# A nanobody against Sphingomonadales urease: interface design review

This site on a urease from Sphingomonadales presents a mixed chemical surface. Helices expose methionine, leucine, isoleucine and tyrosine side chains alongside several glutamates, and the adjoining loops offer backbone groups for hydrogen bonding. A binder has to cover the nonpolar parts while compensating any polar group that it takes away from water.

The target sequence, which may be one domain of the protein, is: MILTALLLMQASAQAAQPQVDCENAMTQMDMNICAGREYQAADRELNAVWKKASQRAKSVDKDVGDGTQHRELLAAQRAWLTFRDAQCSFEANQYRGGSIMPLIRSTCLTALTEARTKQLREYLEFPG

The starting binder, a 123-residue nanobody, is: ELQLVESGGGLVQAGGSLTVSCAASGFTLSDYFVGWSRQAPGKERELVAMIFSEDRIDYADTVEGRFTISRDNAKNTLYLQMNSLKPEDTAMYYCVAVKLYKTEDVSGLEQYWGQGTQVTVSG

Folding the sequences together gives this model.
Amino acid sequence: MILTALLLMQASAQAAQPQVDCENAMTQMDMNICAGREYQAADRELNAVWKKASQRAKSVDKDVGDGTQHRELLAAQRAWLTFRDAQCSFEANQYRGGSIMPLIRSTCLTALTEARTKQLREYLEFPG
Amino acid sequence: ELQLVESGGGLVQAGGSLTVSCAASGFTLSDYFVGWSRQAPGKERELVAMIFSEDRIDYADTVEGRFTISRDNAKNTLYLQMNSLKPEDTAMYYCVAVKLYKTEDVSGLEQYWGQGTQVTVSG
């Protein structure tokens, strides 16, 4: 469920997107494209770390003999995903009508996604 | 300590002109994308104008040709000159400054919004 939702939340990257030098993005369109690529990369990293965290939680539950840790981790991830999307829509909509709007949205998504990935890595680093 | 403070709002007759200004303290406006948004009663906030660089200024269609955004870097102040004002321009006008940052570990935005200055166009 959550892995499928995370995959569905990936930006719809098109193979036909223009070539853009993101070290020297000079136009608003280039900046929007590059921010979108940063989000896609952050989302891929989150999904990779989530797979490991989910498997650890399942392994713990198997050793203990109940399904509590994975269920609670999954519930937290679903709530976080809903929050991420709502918060970043709220922030982007403060720039309604401006060409900067996609940039704001993608940058917000990246920041929240990187923060969540850090939380999941900390879970993985804690001896269980 | 980091602030944007708008001033210059007021009551003006339709067809009139007004300039609002936004003074920044605690940071340098020229390091930021800077702009004006407005929120009319019962409506969502909308971007009115934004400076991305000296050669890159965007205006909303509803104000293009009537409004001029400018920045005085020496005074660290942003302006919006509003001409040919209409009752539909009645709104709270907010100053905004946006800066992108990226470190090896973190990507994000700095965003600063002012408290707003009221512009009311009568007639």

All structures and binding outcomes here are computed, and none has been measured. Numbering is sequential along each chain and follows no antibody scheme. Each trial modifies the reference, meaning the best design so far, and is compared with it.

In the starting model, the binder's M50, V96, V98 and W113 surround target Y95, while framework residues E44 and L47 meet the target loop around R96. The binder's CDR2 loop lies near target Q28, S99 and I100, and its CDR3 loop reaches across the helices toward target E38 and E114.

## Polar and nonpolar contacts of CDR3 and CDR2

Trial 1 combines K102N and L109N in CDR3. In the reference, K102 forms a salt bridge with target E38, and L109 rests against target I104 and T107. The pair is predicted to impair binding. The variant cannot be placed reliably on the target, so its contacts are unknown. Losing either the charge pair or the nonpolar cover could be responsible.

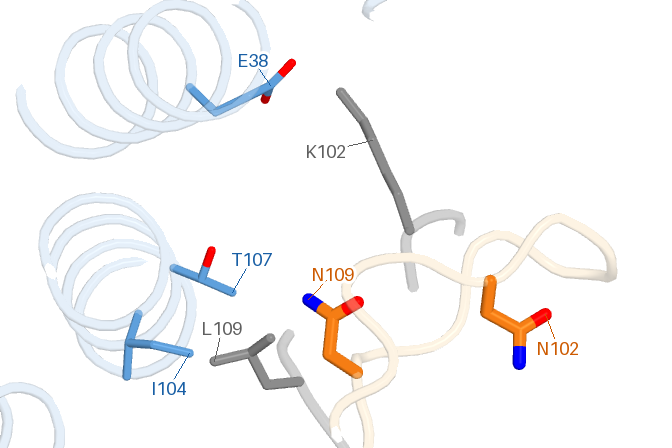
K102N and L109N are overlaid on the reference pose near target E38, I104 and T107, with old side chains in gray, new ones in orange and target residues in blue. In every panel, a dashed line is a polar contact in that particular model; the text goes by what most predictions agree on, which may be fewer bonds.

Trial 2 makes the CDR2 substitution D58T, replacing an aspartate that hydrogen-bonds to target S99. The variant ranks lower and yields no dependable bound structure. Threonine can form hydrogen bonds, but its shorter, branched side chain may not reach the serine as the carboxylate does.

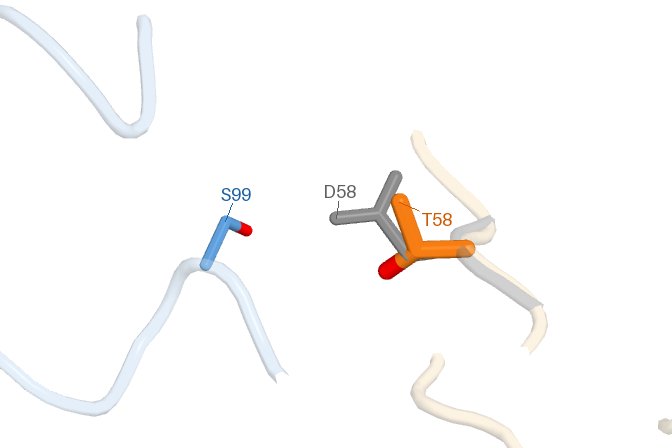
D58T is overlaid on the reference pose beside target S99.

Trial 3 tests D105S in CDR3, where the aspartate only grazes target E114. Predicted binding is essentially unchanged, and the reference stays. Serine makes the same marginal contact, which suggests that this position is too peripheral for its charge to matter much.

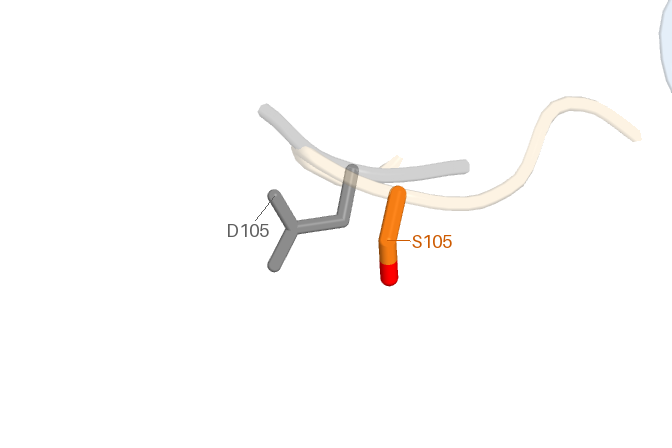
D105S is shown with no target residue close enough to be drawn.

Trial 4 returns to the binder's hydrogen bond with target S99, this time with D58N. The substitution is expected to hurt binding, and the variant's placement is uncertain. Asparagine keeps roughly the shape of aspartate but lacks its charge. Taken with the threonine result, this suggests that the carboxylate itself matters, perhaps as a stronger hydrogen-bond acceptor.

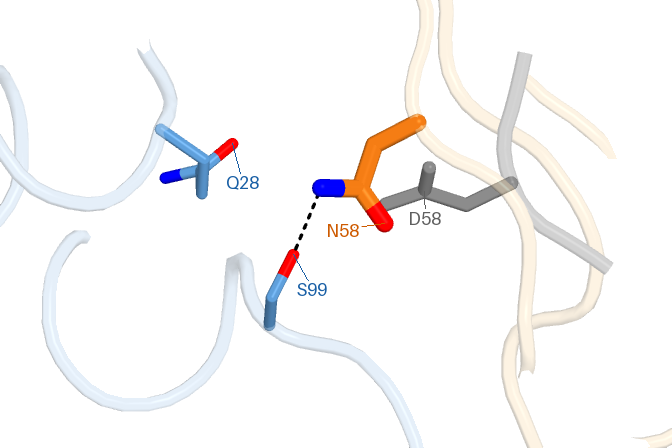
D58N is shown with target Q28 and S99.

## CDR3 along the target helices

Trial 5 pairs V106G with S107H. Binder V106 scarcely meets target E114, while S107 makes a backbone hydrogen bond to it. The variant ranks far higher and becomes the reference.

H107 keeps the backbone bond, adds hydrogen bonds to target E38 and E114, and lies against both glutamates and target T110. G106 remains at the margin. The contacts point to histidine, whose ring offers both a packing surface and hydrogen-bond donors. However, glycine may help the loop adopt this shape, and the trial does not separate their effects.

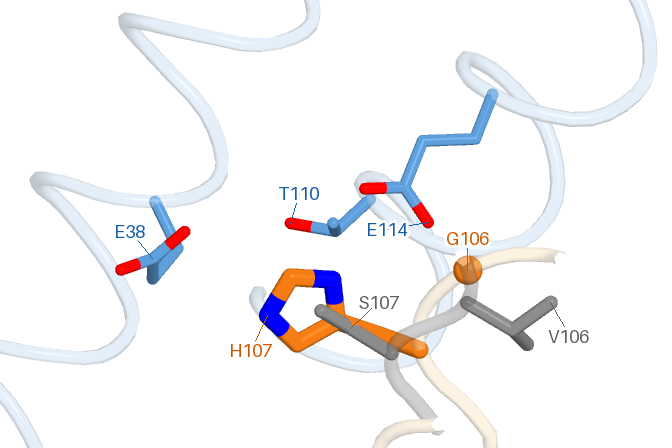
V106G and S107H are shown with target E38, T110 and E114.

Trial 6 introduces L109K, replacing the leucine that covers target I104 and T107. This is predicted to stabilize the complex, and the substitution is carried forward.

K109 still touches target I104 and forms a salt bridge with target E91. Lysine probably suits this spot because its hydrocarbon stem preserves some packing while its charged tip reaches the acid. Elsewhere, binder L100 gains contact with target I104, binder H107 meets target A111, and binder K102 regains its starting salt bridge with target E38. Binder Q111 gives up a hydrogen bond to target E91.

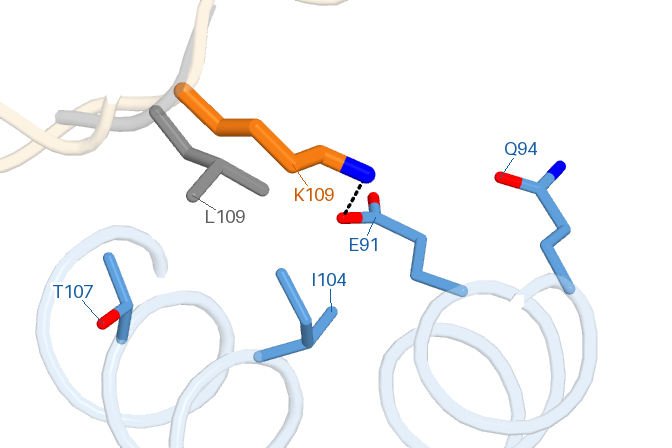
L109K is shown among target E91, Q94, I104 and T107.

Trial 7 makes L100F, enlarging a CDR3 residue that sits against target L103 and I104. The ranking hardly moves, so leucine stays. Phenylalanine additionally reaches target I100 and T107, and binder H107 recovers a hydrogen bond to target E38. Meanwhile, the binder loses the K102 salt bridge, the H107 contact with target A111 and a Q111 hydrogen bond to target Q94. The extra packing may be offset by these disturbances.

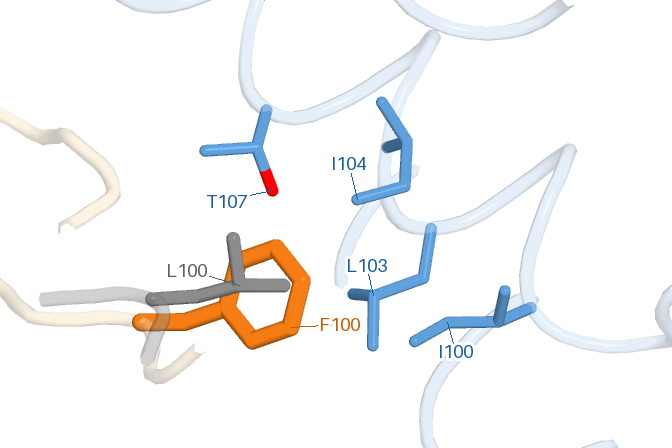
L100F is shown against target I100, L103, I104 and T107.

## The methionine patch and the acidic edge

Trial 8 tests F52S in CDR2, removing a ring that leans on target Q28 and I100. It has no clear effect on predicted binding and is not retained. Serine finds no steady partner, but binder E54 settles against target M26 and M31, and binder F33 reaches target L103. These neighboring contacts may make up for the missing ring.

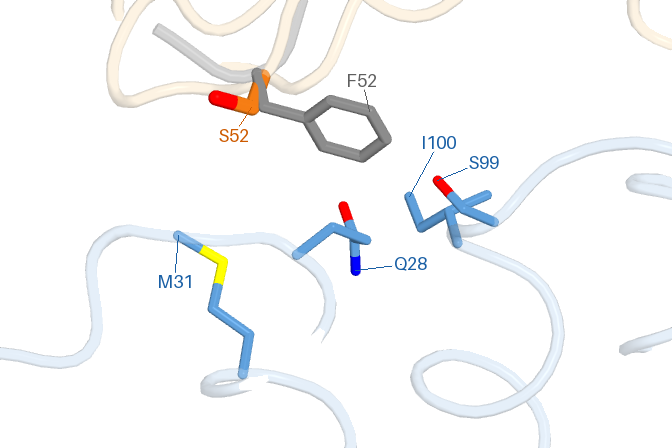
F52S is shown with target Q28, M31, S99 and I100.

Trial 9 makes H107D in CDR3. The reference histidine lies against target T110, A111 and E114, with both backbone and side-chain hydrogen bonds to E114. The substitution is predicted to impair binding severely.

Aspartate retains the backbone bond and the contacts with target T110 and A111, but it places a negative charge near target E38 and E114. Binder K109 also loses contact with target I104. Repulsion between the acids, compounded by the lost side-chain hydrogen bond, is the likely cause.

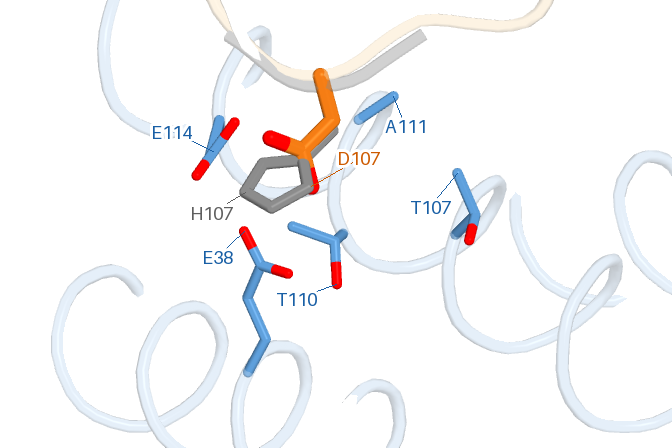
H107D is shown with target E38, T107, T110, A111 and E114.

Trial 10 applies F52N to the CDR2 phenylalanine that contacts target Q28 and I100. It is predicted to improve binding, and this variant becomes the reference.

N52 hydrogen-bonds to the backbone of target M26 and rests against target M31, while binder R56 loses its own bond to that backbone. Binder F33 and E54 gain the same contacts as with serine at position 52. Because serine leaves the ranking level, the advantage probably comes from asparagine's own contacts, with its amide reaching a backbone group that serine does not.

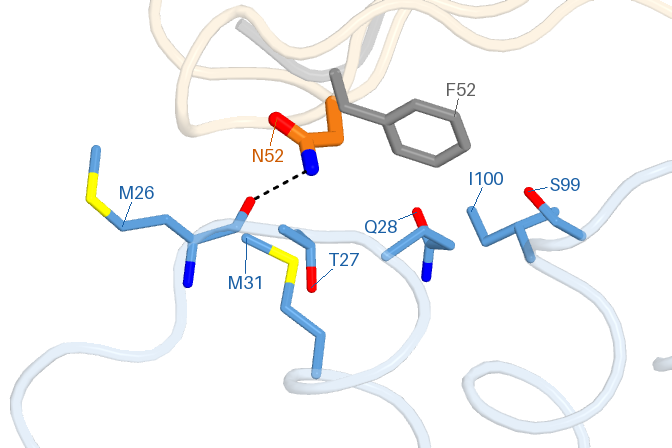
F52N is shown with target M26, T27, Q28, M31, S99 and I100.

Trial 11 combines N52F and E54D. Binder N52 bonds to the target M26 backbone and touches M31, while binder E54 lies across both methionines. The combination ranks lower than the reference.

F52 returns to target Q28 and I100, and the shorter D54 reaches only target M26. Binder R56 shifts from target M26 and T27 to Q28. Undoing the previous substitution could be enough to explain the decline, so the effect of E54D remains unresolved.

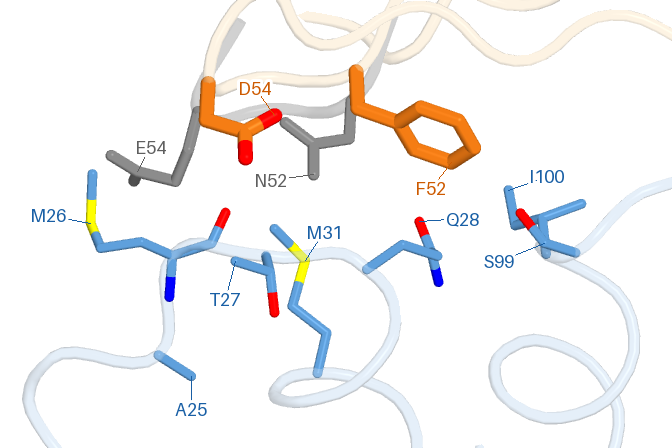
N52F and E54D are shown near target M26, T27, Q28, M31 and I100.

Trial 12 makes K102Y, replacing the CDR3 lysine that pairs with target E38. The change is predicted to destabilize the complex. Tyrosine only brushes target E114 and cannot form the salt bridge. This suggests that the positive charge is useful here, in keeping with the double substitution in trial 1.

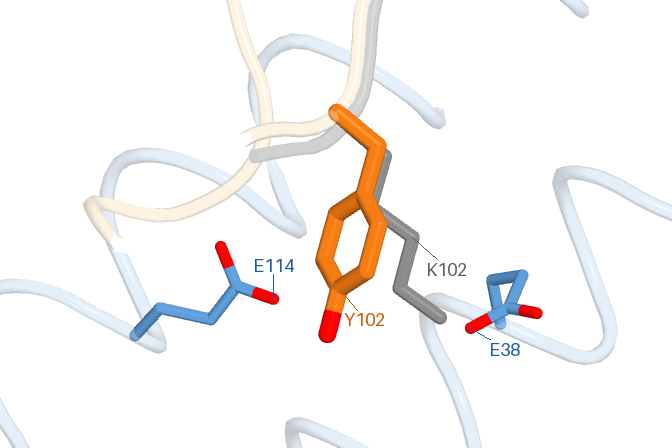
K102Y is shown with target E38 and E114.

Trial 13 joins S53L in CDR2 with H107N in CDR3. S53 makes only glancing contact with target M31, whereas H107 engages target T110, A111 and E114. Together the substitutions are expected to hurt binding. L53 remains marginal, and N107 keeps only the contact with target A111, losing both hydrogen bonds to E114. Those losses make position 107 the likelier cause, although a cost from the leucine cannot be excluded.

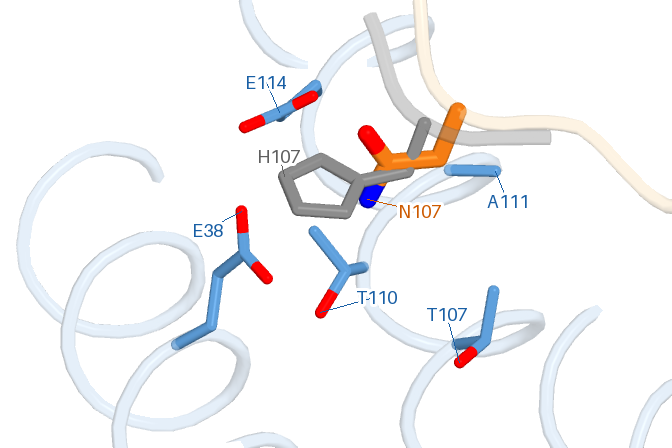
H107N is shown with target E38, T107, T110, A111 and E114.

Trial 14 combines K102A and H107L, changing the binder residues that form the salt bridge to target E38 and the hydrogen bonds to target E114. This variant ranks far lower, and no trustworthy bound arrangement emerges. Two nonpolar side chains would plausibly leave the glutamates without partners, but each substitution's share is unknown.

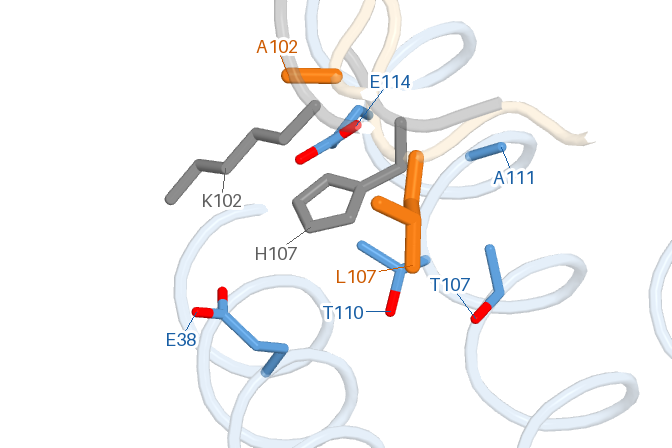
K102A and H107L are overlaid on the reference pose near target E38, T107, T110, A111 and E114.

Trial 15 tests E54M in CDR2, where glutamate lies against target M26 and M31. Predicted binding stays about the same, and glutamate is kept. Methionine touches the same two residues, suggesting that side-chain reach matters more here than charge.

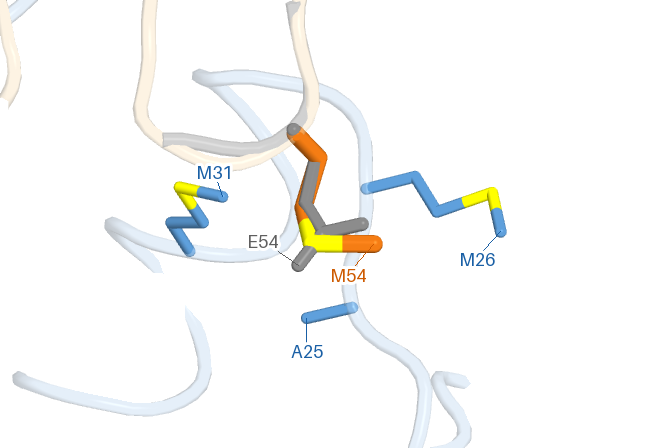
E54M is shown with target A25, M26 and M31.

## The whole interface

The best design is the trial 10 variant, which carries F52N, V106G, S107H and L109K. It ranks far higher than the starting nanobody, and its interface is modelled with confidence.

Its sequence is: ELQLVESGGGLVQAGGSLTVSCAASGFTLSDYFVGWSRQAPGKERELVAMINSEDRIDYADTVEGRFTISRDNAKNTLYLQMNSLKPEDTAMYYCVAVKLYKTEDGHGKEQYWGQGTQVTVSG

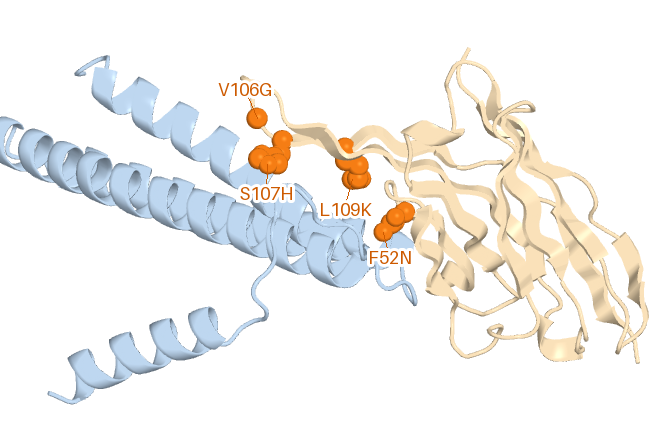
The final complex is shown with the target in pale blue, the binder in pale orange and the side chains that differ from the start as orange spheres.

The predictions favor a nonpolar center bordered by well-matched polar groups. Binder F33, M50, V96, V98, L100 and W113 cover target Y95, I100, L103 and I104, while binder L47 makes a backbone hydrogen bond with target R96. Of these binder positions only 100 is varied, and a larger ring there brings no net gain.

Along the target's glutamates, the favored binder residues are lysine at 102 for E38, lysine at 109 for E91, and histidine at 107 for E114, the last tested only alongside glycine at 106. In CDR2, the predictions favor asparagine at 52 for the target M26 backbone and aspartate at 58 for target S99. Binder position 54 accepts either glutamate or methionine, and 105 either aspartate or serine.

Above all, the predictions argue against an acid at binder position 107 and against making both 102 and 107 nonpolar. They also disfavor removing the charge at 58 or 102, and they suggest little benefit from added bulk that displaces existing polar contacts.